Client: An arginine on a strand of my target is contacted by both chains of my antibody Fv. The target is an Arm DNA-binding domain-containing protein from Hymenobacter, possibly just one domain of it.

Target sequence: MVTQFVLRTDKKDSVGRCPVHLVVYFDGVRLKCATGEKCKPADWNASRQEFRKSYPLPDDANALLARLTNDALAWWRKLRAEGEAPTVAGLRVALRPASVPEAVVVE

Starting design: VH: EVQLVESGGGLVQPGGSLRLSCAASGFTLSGGQMNWVRQAPGKGLEWVGFIIVFEDAKTTEYSTSVKGRFTISRDNSKNTLYLQMNSLRAEDTAVYYCARDWFAGALAFWGQGTLVTVSS VL: DIQMTQSPSSLSASVGDRVTITCRASSSVYDLHWYQQKPGKAPKLLIYDNNTLESGVPSRFSGSGSGTDYTLTISSLQPEDFATYYCQQHVIFPYTFGQGTKLEIK

This is the structural model for those sequences.
């Protein structure tokens, strides 16, 4: 399994922030998912696929990226153990924060 | 401005080898996926393979038609992508493009291609 | 491998016509991209992520569809639109292109 974080400069908002997407490659499948983070291109290190120190709370933001990678890996290992097919919806559920209010998100 | 320039195409006999180069400018190869796509004369597009490199880790994938014969590599210091083609066959005759994916699959940047002819 | 089947394989049309090209995947995909290629030129990305226009692409081009069935529409053909069009999936390796649709002047 390989992960990649991509800044979506094609989706720039009115103040110049771009979403960060996670791309996951495994077992002949490519899935992509929004991380929920946005930054200006100047705050993104494309070579390291992480936020620069100029970004607000950069250690916390980069820890989020590391957590998403680990959650995707755990999800992938579970799929392999159970013989299940990967889905975008399954990835999104696997990456959801545990304490998020569930009123609008249902499995 | 992003530019991709392929070189190294030419005439080669069946069973021969050839190395293609793709010189990139206007971006760093790290943080993106690089692809090779080919097109036989008068035919459609065929994806050949890709490389993703993050720091010192890399991943390559190949189409079934070239797996085991073709190898994708890159030199970050020269910002150059390579395609090593071994055990060439007549059906490998094509224009070979390098292409960059900046949206996880959308090949937004293409070179102009280099022709490889495999003929006895 | 996912086979991408385009329909029609070729099409004759007049300037000003509305044209629809379809692409069917042999299994469900999440991302589909469309390319335009003119003779002697590299392909050009038109539409990515099913329905997002690439920068500089005229608004007469549109994409739609999901799952296995996708459509490229040109609402009013212009002389520069006569080309070969390819769909591509980037979800399941190996990545595959449709066989192409050649759009010619009637």
């Amino acid at each position: 399994m390989v992960t990649q974080f991509v800044l979506r400069t094609d989706k720039k908002d009115s103040v110049g922030r771009c979403p960060v997407h996670l791309v996951v490659y495994f077992d002949g499948v490519r899935l992509k998912c929004a991380t929920g983070e946005k930054c200006k291109p100047a705050d993104w290190n494309a070579s390291r696929q992480e936020f620069r120190k100029s970004y607000p709370l950069p250690d916390d933001a980069n820890a989020l990226l590391a957590r998403l990678t680990n959650d995707a890996l755990a999800w992938w290992r579970k799929l392999r153990a159970e013989g299940e097919a990967p889905t975008v919806a399954g990835l999104r559920v696997a990456l959801r924060p545990a304490s998020v209010p569930e009123a609008v998100v249902v499995e | 401005e992003v530019q991709l320039v392929e070189s190294g195409g030419g005439l080669v006999q069946p069973g021969g080898s050839l190395r293609l180069s793709c010189a990139a400018s206007g971006f760093t190869l790290s943080g993106g996926q690089m692809n090779w796509v080919r097109q036989a004369p008068g035919k459609g597009l065929e994806w050949v393979g890709f490389i993703i490199v993050f720091e010192d880790a890399k991943t390559t994938e190949y189409s079934t038609s070239v797996k085991g014969r073709f190898t994708i590599s890159r030199d970050n210091s020269k910002n150059t992508l390579y395609l090593q083609m071994n055990s060439l066959r007549a059906e490998d005759t094509a224009v070979y493009y390098c292409a960059r994916d900046w949206f996880a699959g959308a090949l937004a940047f293409w070179g102009q291609g280099t022709l490889v002819t495999v003929s006895s | 491998d996912i086979q991408m089947t385009q329909s029609p394989s070729s099409l004759s049309a007049s300037v000003g016509d509305r044209v629809t090209i379809t692409c069917r995947a042999s299994s469900s995909v999440y991302d589909l991209h469309w390319y335009q290629q003119k003779p002697g030129k590299a392909p050009k990305l038109l539409i990515y992520d099913n329905n997002t226009l690439e920068s500089g692409v005229p608004s007469r081009f549109s994409g739609s569809g999901s799952g296995t069935d996708y459509t490229l529409t040109i609402s009013s053909l212009q002389p520069e639109d006569f080309a070969t069009y390819y769909c591509q999936q980037h979800v399941i390796f190996p990545y595959t292109f449709g066989q192409g649709t050649k759009l010619e002047i009637k």

Consultant: That arginine is R30. Target residues have no prefix, binder residues take H: or L: for the heavy or light chain, and numbering is sequential along each chain. The structures and binding effects here are all predictions, and none is an experimental finding.

At the start, R30 forms a salt bridge with H:D101 and hydrogen bonds with H:Q33 and L:Y95, while its backbone pairs with that of L:V91. Light-chain aspartates meet R8 and K32, and H:I52 and L:F93 rest against Y25.

Client: What do H:S30Y in CDR-H1 and H:F54L in CDR-H2 do together?

Consultant: They are expected to make little difference, so the starting sequence remains the working design. The tyrosine reaches S47, where serine has no stable partner, and leucine takes over the phenylalanine's contact with Q49. R30 trades H:Q33 and H:D101 for L:D31, so gains and losses may cancel.

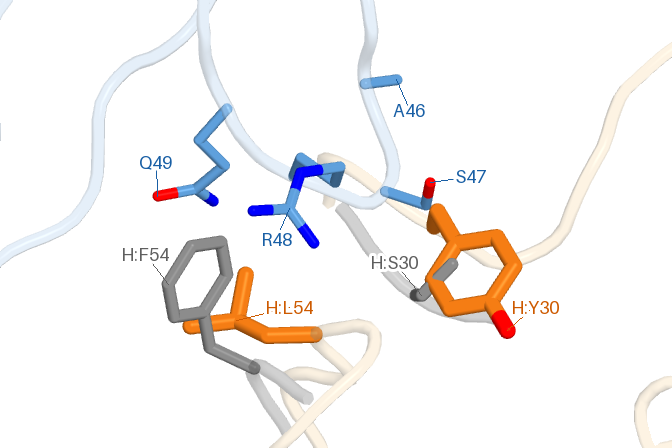
H:S30Y and H:F54L near S47, R48 and Q49, with old side chains gray, new ones orange and target residues blue. Here and below, any dashes link polar atoms that lie close in one sampled model; a bond that most other predictions lack is treated as absent in the text.

Client: How about H:F50W in CDR-H2 with H:A104G in CDR-H3?

Consultant: Predicted binding stays about level, and neither change is kept. Tryptophan lies against Y25, which phenylalanine only grazes. Glycine gives up alanine's packing on K32 but makes a backbone hydrogen bond to R30, so a very small residue seems tolerable there.

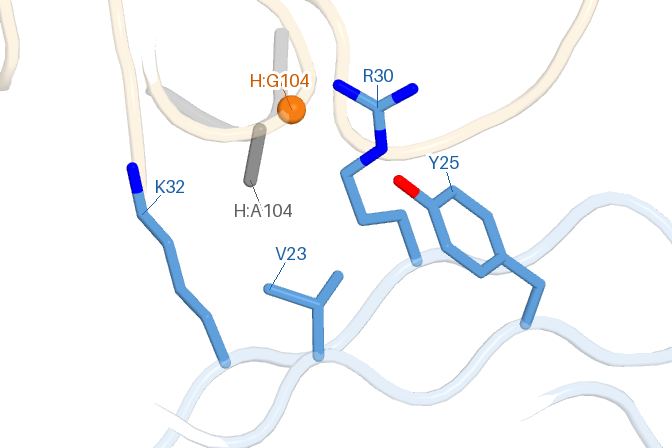
H:A104G beside V23, Y25, R30 and K32.

Client: And L:Y48F, in the framework?

Consultant: It is expected neither to help nor to hurt, so tyrosine stays. Removing the hydroxyl removes a hydrogen bond to D10, while the ring still sits against that residue. The bond may be worth little, as is common when water can replace a partner.

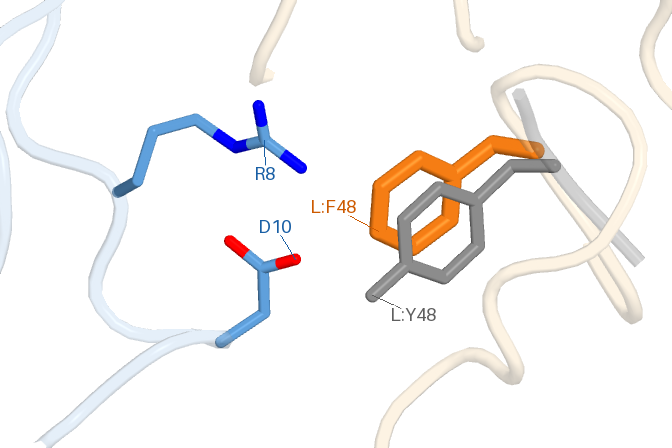
L:Y48F with R8 and D10.

Client: What happens with L:D49T in CDR-L2 and L:Y95W in CDR-L3?

Consultant: This pair is expected to hurt badly and is dropped. The mutant has no reliable modelled pose, so only the old contacts offer clues. Threonine cannot replace the aspartate's salt bridges to R8 and K32, and tryptophan may be too bulky where tyrosine meets R30. Either could be responsible.

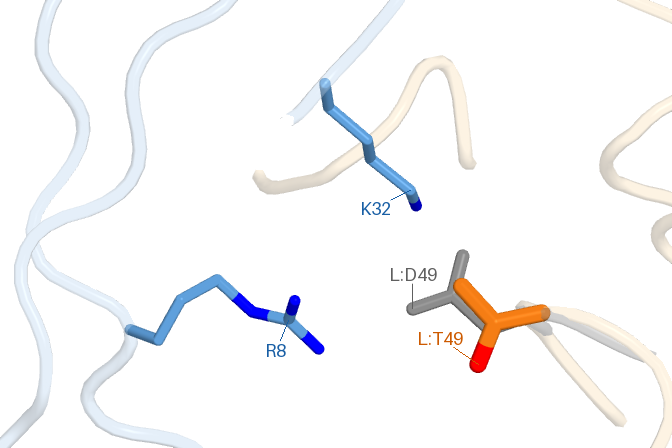
L:D49T laid onto the working design's pose, near R8 and K32.

Client: What about L:I92T alone, in CDR-L3?

Consultant: It is expected to hurt, so isoleucine stays. That residue only brushes G28, and the mutant cannot be placed with confidence. The contacts don't explain the loss.

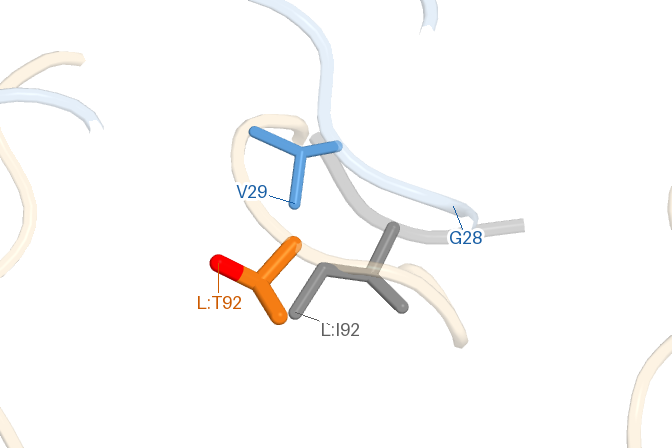
L:I92T next to G28 and V29.

Client: Suppose L:Y30N in CDR-L1 comes with L:F93Y in CDR-L3?

Consultant: Together they are expected to hurt, and both are left behind. In the working design, L:Y30 covers the hydrophobic L31 and V88, while L:F93 lies against Y25 and G28 and pairs with the G28 backbone. The mutant's pose is uncertain. A small, polar asparagine may cover that patch poorly, though the added hydroxyl on L:Y93 could also matter.

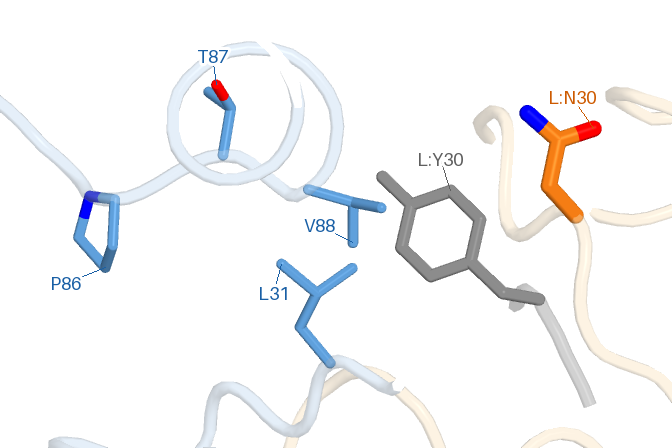
L:Y30N near L31, T87 and V88.

Client: How does H:A104W fare with L:I92D?

Consultant: That mutant is expected to hurt binding greatly and is discarded. It gives no trustworthy pose. Alanine fits against K32, where tryptophan may lack room. But aspartate replaces an isoleucine whose change to threonine is already unfavorable, so the blame cannot be assigned.

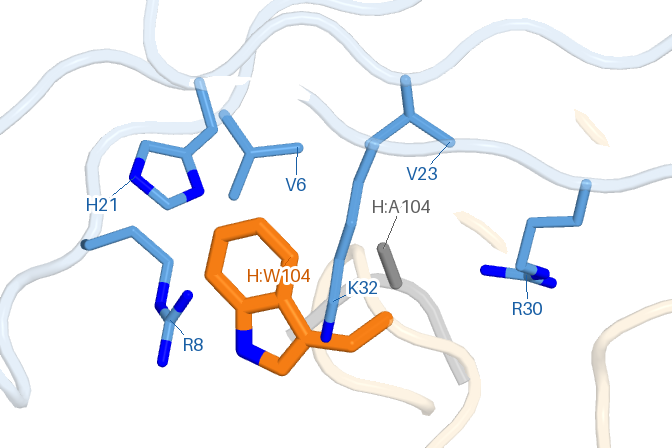
H:A104W laid onto the working design's pose, among V6, R8, V23, R30 and K32.

Client: And H:A104K with L:T52V, in CDR-L2?

Consultant: These too are expected to hurt severely, and the working design stands. Again the pose is unresolved. Lysine would bring length and positive charge to alanine's spot beside K32, which plausibly causes crowding and repulsion. L:T52 only skims K11, but its change is not tested separately.

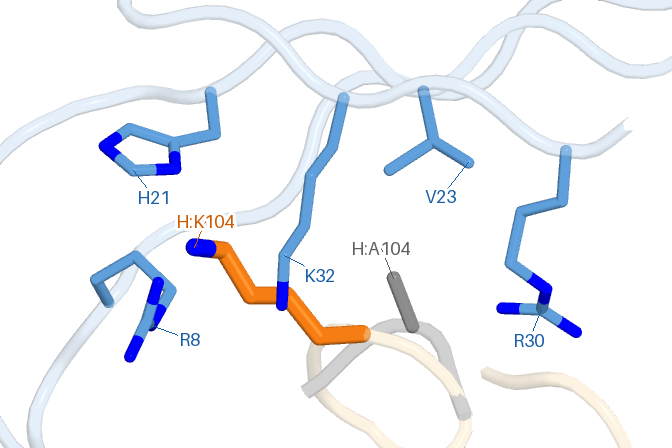
H:A104K laid onto the working design's pose, near R8, R30 and K32.

Client: What comes of H:G105T in CDR-H3 with L:Y95F?

Consultant: The pair is expected to help a great deal, and both changes enter the working design. Glycine scarcely reaches R30, whereas the threonine makes a backbone hydrogen bond to it. Phenylalanine gives up the tyrosine's hydrogen bond and steady packing on R30, and H:Q33 lets go of R30 too. Meanwhile H:A104 gains a backbone hydrogen bond to K32, and H:I52 reaches Q4. Threonine is less flexible than glycine and may hold the loop against the target strand, but neither change can take sole credit.

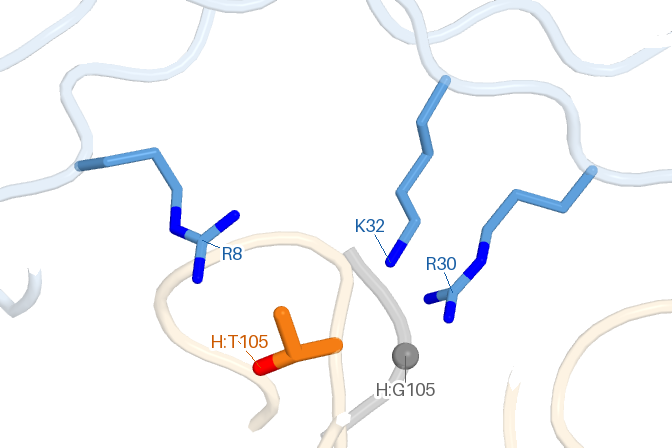
H:G105T with R8, R30 and K32.

Client: From there, what do H:T105Y and L:T52A do?

Consultant: They are expected to hurt substantially, so both threonines stay. Tyrosine leans on R8 and K32, but this position's backbone bond to R30 disappears, as do those from H:A104 to K32 and L:H90 to R30. Alanine also loses a hydrogen bond that L:T52 now makes to K11. The new packing apparently cannot repay those losses.

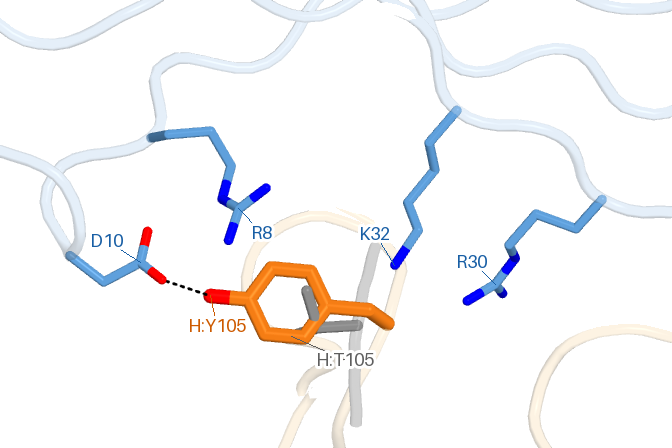
H:T105Y among R8, D10, R30 and K32.

Client: What about L:Y30R by itself?

Consultant: This one is expected to hurt and is not kept. Tyrosine rests on V88, whereas arginine lies against the target's R92. Exchanging a hydrophobic contact for neighboring positive charges is the likely cost, and the asparagine mutant also fits a preference for the ring.

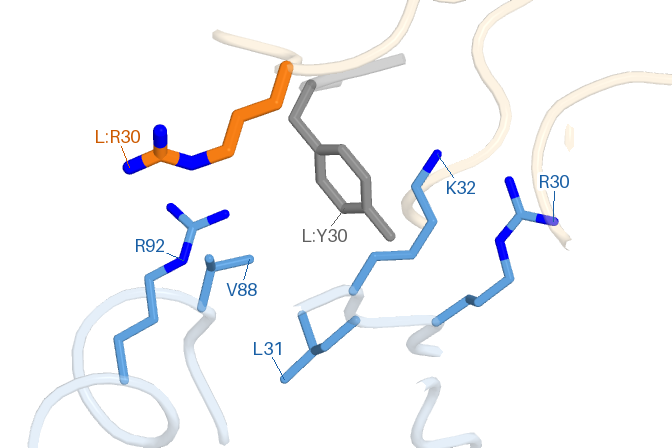
L:Y30R near L31, V88 and R92.

Client: And H:F54K?

Consultant: Lysine here is expected to help, and it joins the working design. Phenylalanine by now touches R48 and Q49. Lysine keeps the Q49 contact, and neighboring H:E55 settles against R48. Since the leucine mutant also holds level, the ring seems dispensable, and a flexible polar chain may suit this edge better.

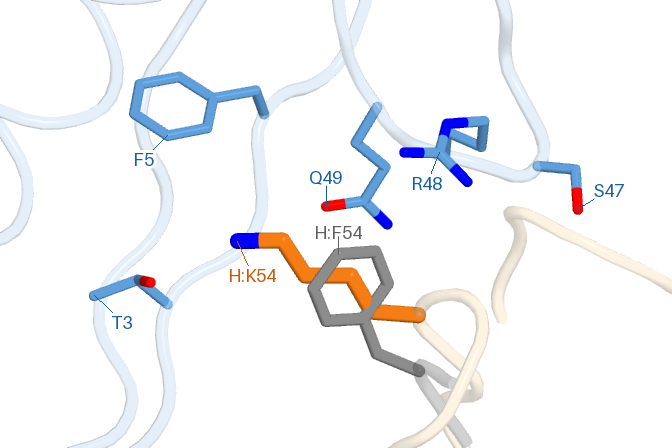
H:F54K beside T3, R48 and Q49.

Client: How do H:A104F and L:V91W, in CDR-L3, fare?

Consultant: They are expected to hurt heavily, and neither is adopted. Alanine now touches V23, and phenylalanine extends that to Q4 and V6. Tryptophan keeps valine's backbone pairing with R30 and adds packing from V29 through L31 and on V88. Yet R30 loses its H:D101 salt bridge and H:T105 backbone bond, alanine's bond to K32 goes, and L:Y30 leaves L31. The larger rings may be displacing their neighbors, so more contact need not mean a better fit.

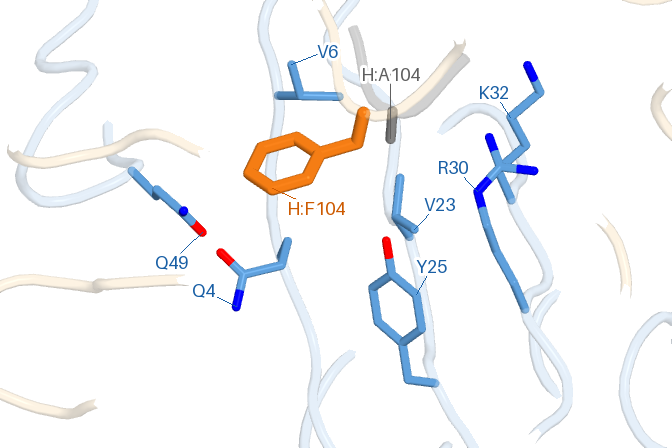
H:A104F among Q4, V6, V23, R30 and K32.

Client: What does H:D101E in CDR-H3 do?

Consultant: No real shift in binding is expected, and aspartate stays. Both acids form the salt bridge with R30, which suggests the position can absorb the extra length.

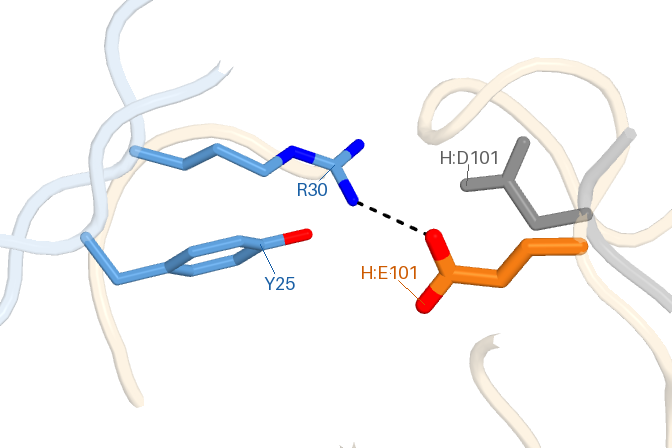
H:D101E with Y25 and R30.

Client: And L:Y48R?

Consultant: That change is expected to hurt, so it is set aside. Arginine replaces the tyrosine's hydrogen bond to D10 with a salt bridge, but it also approaches R8, and L:D49 ends up near D10. Those like-charge pairings may outweigh the bridge, a problem the neutral phenylalanine avoids.

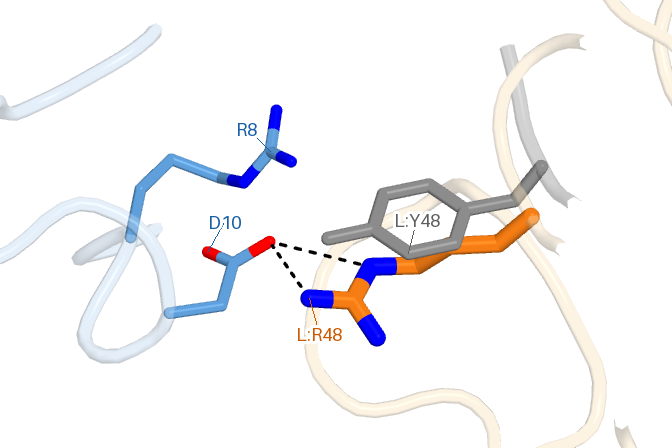
L:Y48R beside R8 and D10.

Client: What about H:F50I with H:F103Y, in CDR-H3?

Consultant: The combination is expected to hurt and is not carried forward. Isoleucine loses the contact that H:F50 now makes with Y25. At H:103, tyrosine keeps R8 and D10 and hydrogen bonds to T9, but leaves V6. Either loss of hydrophobic contact could account for the result.

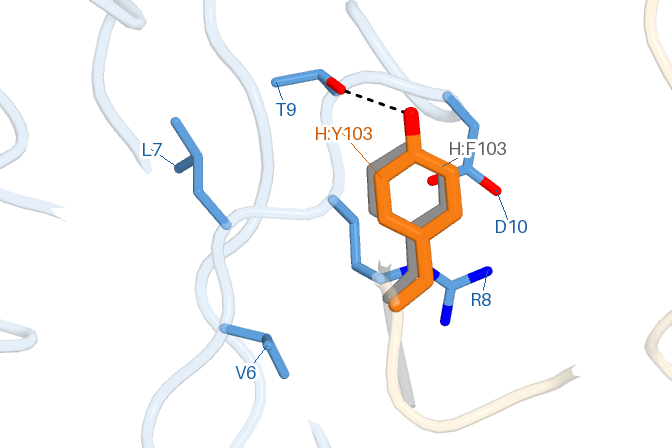
H:F103Y alongside V6, R8, T9 and D10.

Client: And H:Q33N in CDR-H1 with H:F103L?

Consultant: These are expected to help, and both are kept. The shorter asparagine retains the hydrogen bond to Y25 and adds one to Q4. Leucine holds V6 and D10 while releasing R8 and T9. H:T105 now lies against R8, and L:Y30 bonds to the K32 backbone, although the salt bridges from H:E55 to R48 and H:D101 to R30 are lost. Smaller side chains may let the surfaces settle together, but the two contributions cannot be separated.

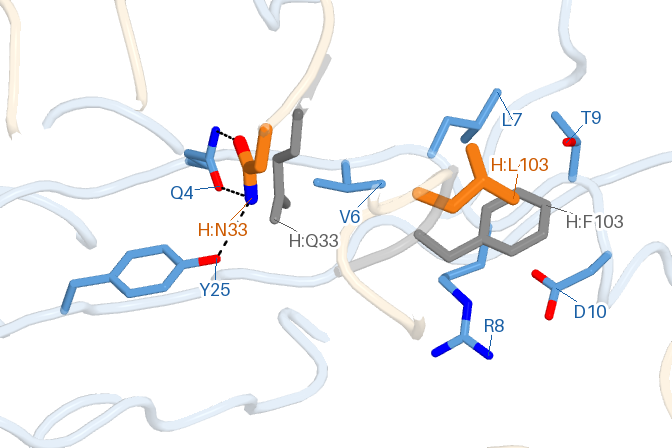
H:Q33N and H:F103L with Q4, V6, D10 and Y25.

Client: Which design comes out best overall?

Consultant: That last mutant, which carries H:Q33N, H:F54K, H:F103L, H:G105T and L:Y95F. It is predicted to bind far better than the start, with a confidently modelled interface.

Final design: VH: EVQLVESGGGLVQPGGSLRLSCAASGFTLSGGNMNWVRQAPGKGLEWVGFIIVKEDAKTTEYSTSVKGRFTISRDNSKNTLYLQMNSLRAEDTAVYYCARDWLATALAFWGQGTLVTVSS VL: DIQMTQSPSSLSASVGDRVTITCRASSSVYDLHWYQQKPGKAPKLLIYDNNTLESGVPSRFSGSGSGTDYTLTISSLQPEDFATYYCQQHVIFPFTFGQGTKLEIK

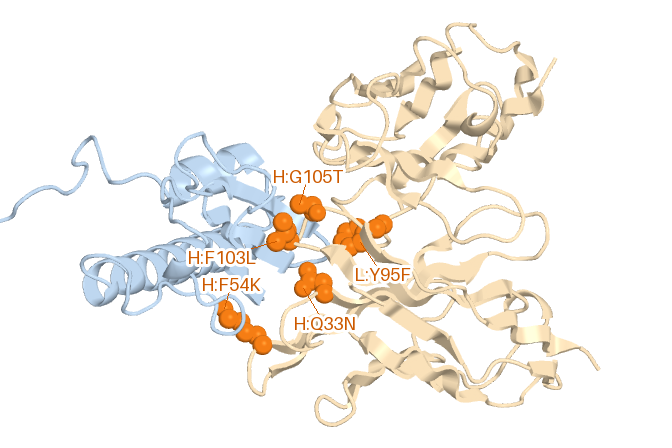
The whole final complex, with the target pale blue, the binder pale orange and side chains that differ from the start as orange spheres.

Client: So what does this target want from a binder?

Consultant: The predictions favor backbone hydrogen bonds around R30, supplied by H:A104, L:H90 and L:V91, with L:F95 resting against the arginine in the final model. Acids at L:D31 and L:D49 complement the basic cluster of R8, R30 and K32. Hydrophobic H:F50, H:I52 and L:F93 surround Y25, while the ring of L:Y30 covers L31 and V88.

The favored designs also have a short amide at H:33 for Q4 and Y25, leucine at H:103 for V6, lysine at H:54, a neutral ring at L:48 and, for unclear reasons, isoleucine at L:92.

The predictions argue against arginine at L:30 or L:48, where it meets the target's own arginines. They also favor keeping H:104 small and H:105 modest, like threonine, although that evidence comes from paired changes. Bulk that adds packing at the expense of backbone hydrogen bonds to R30 and K32 looks best avoided.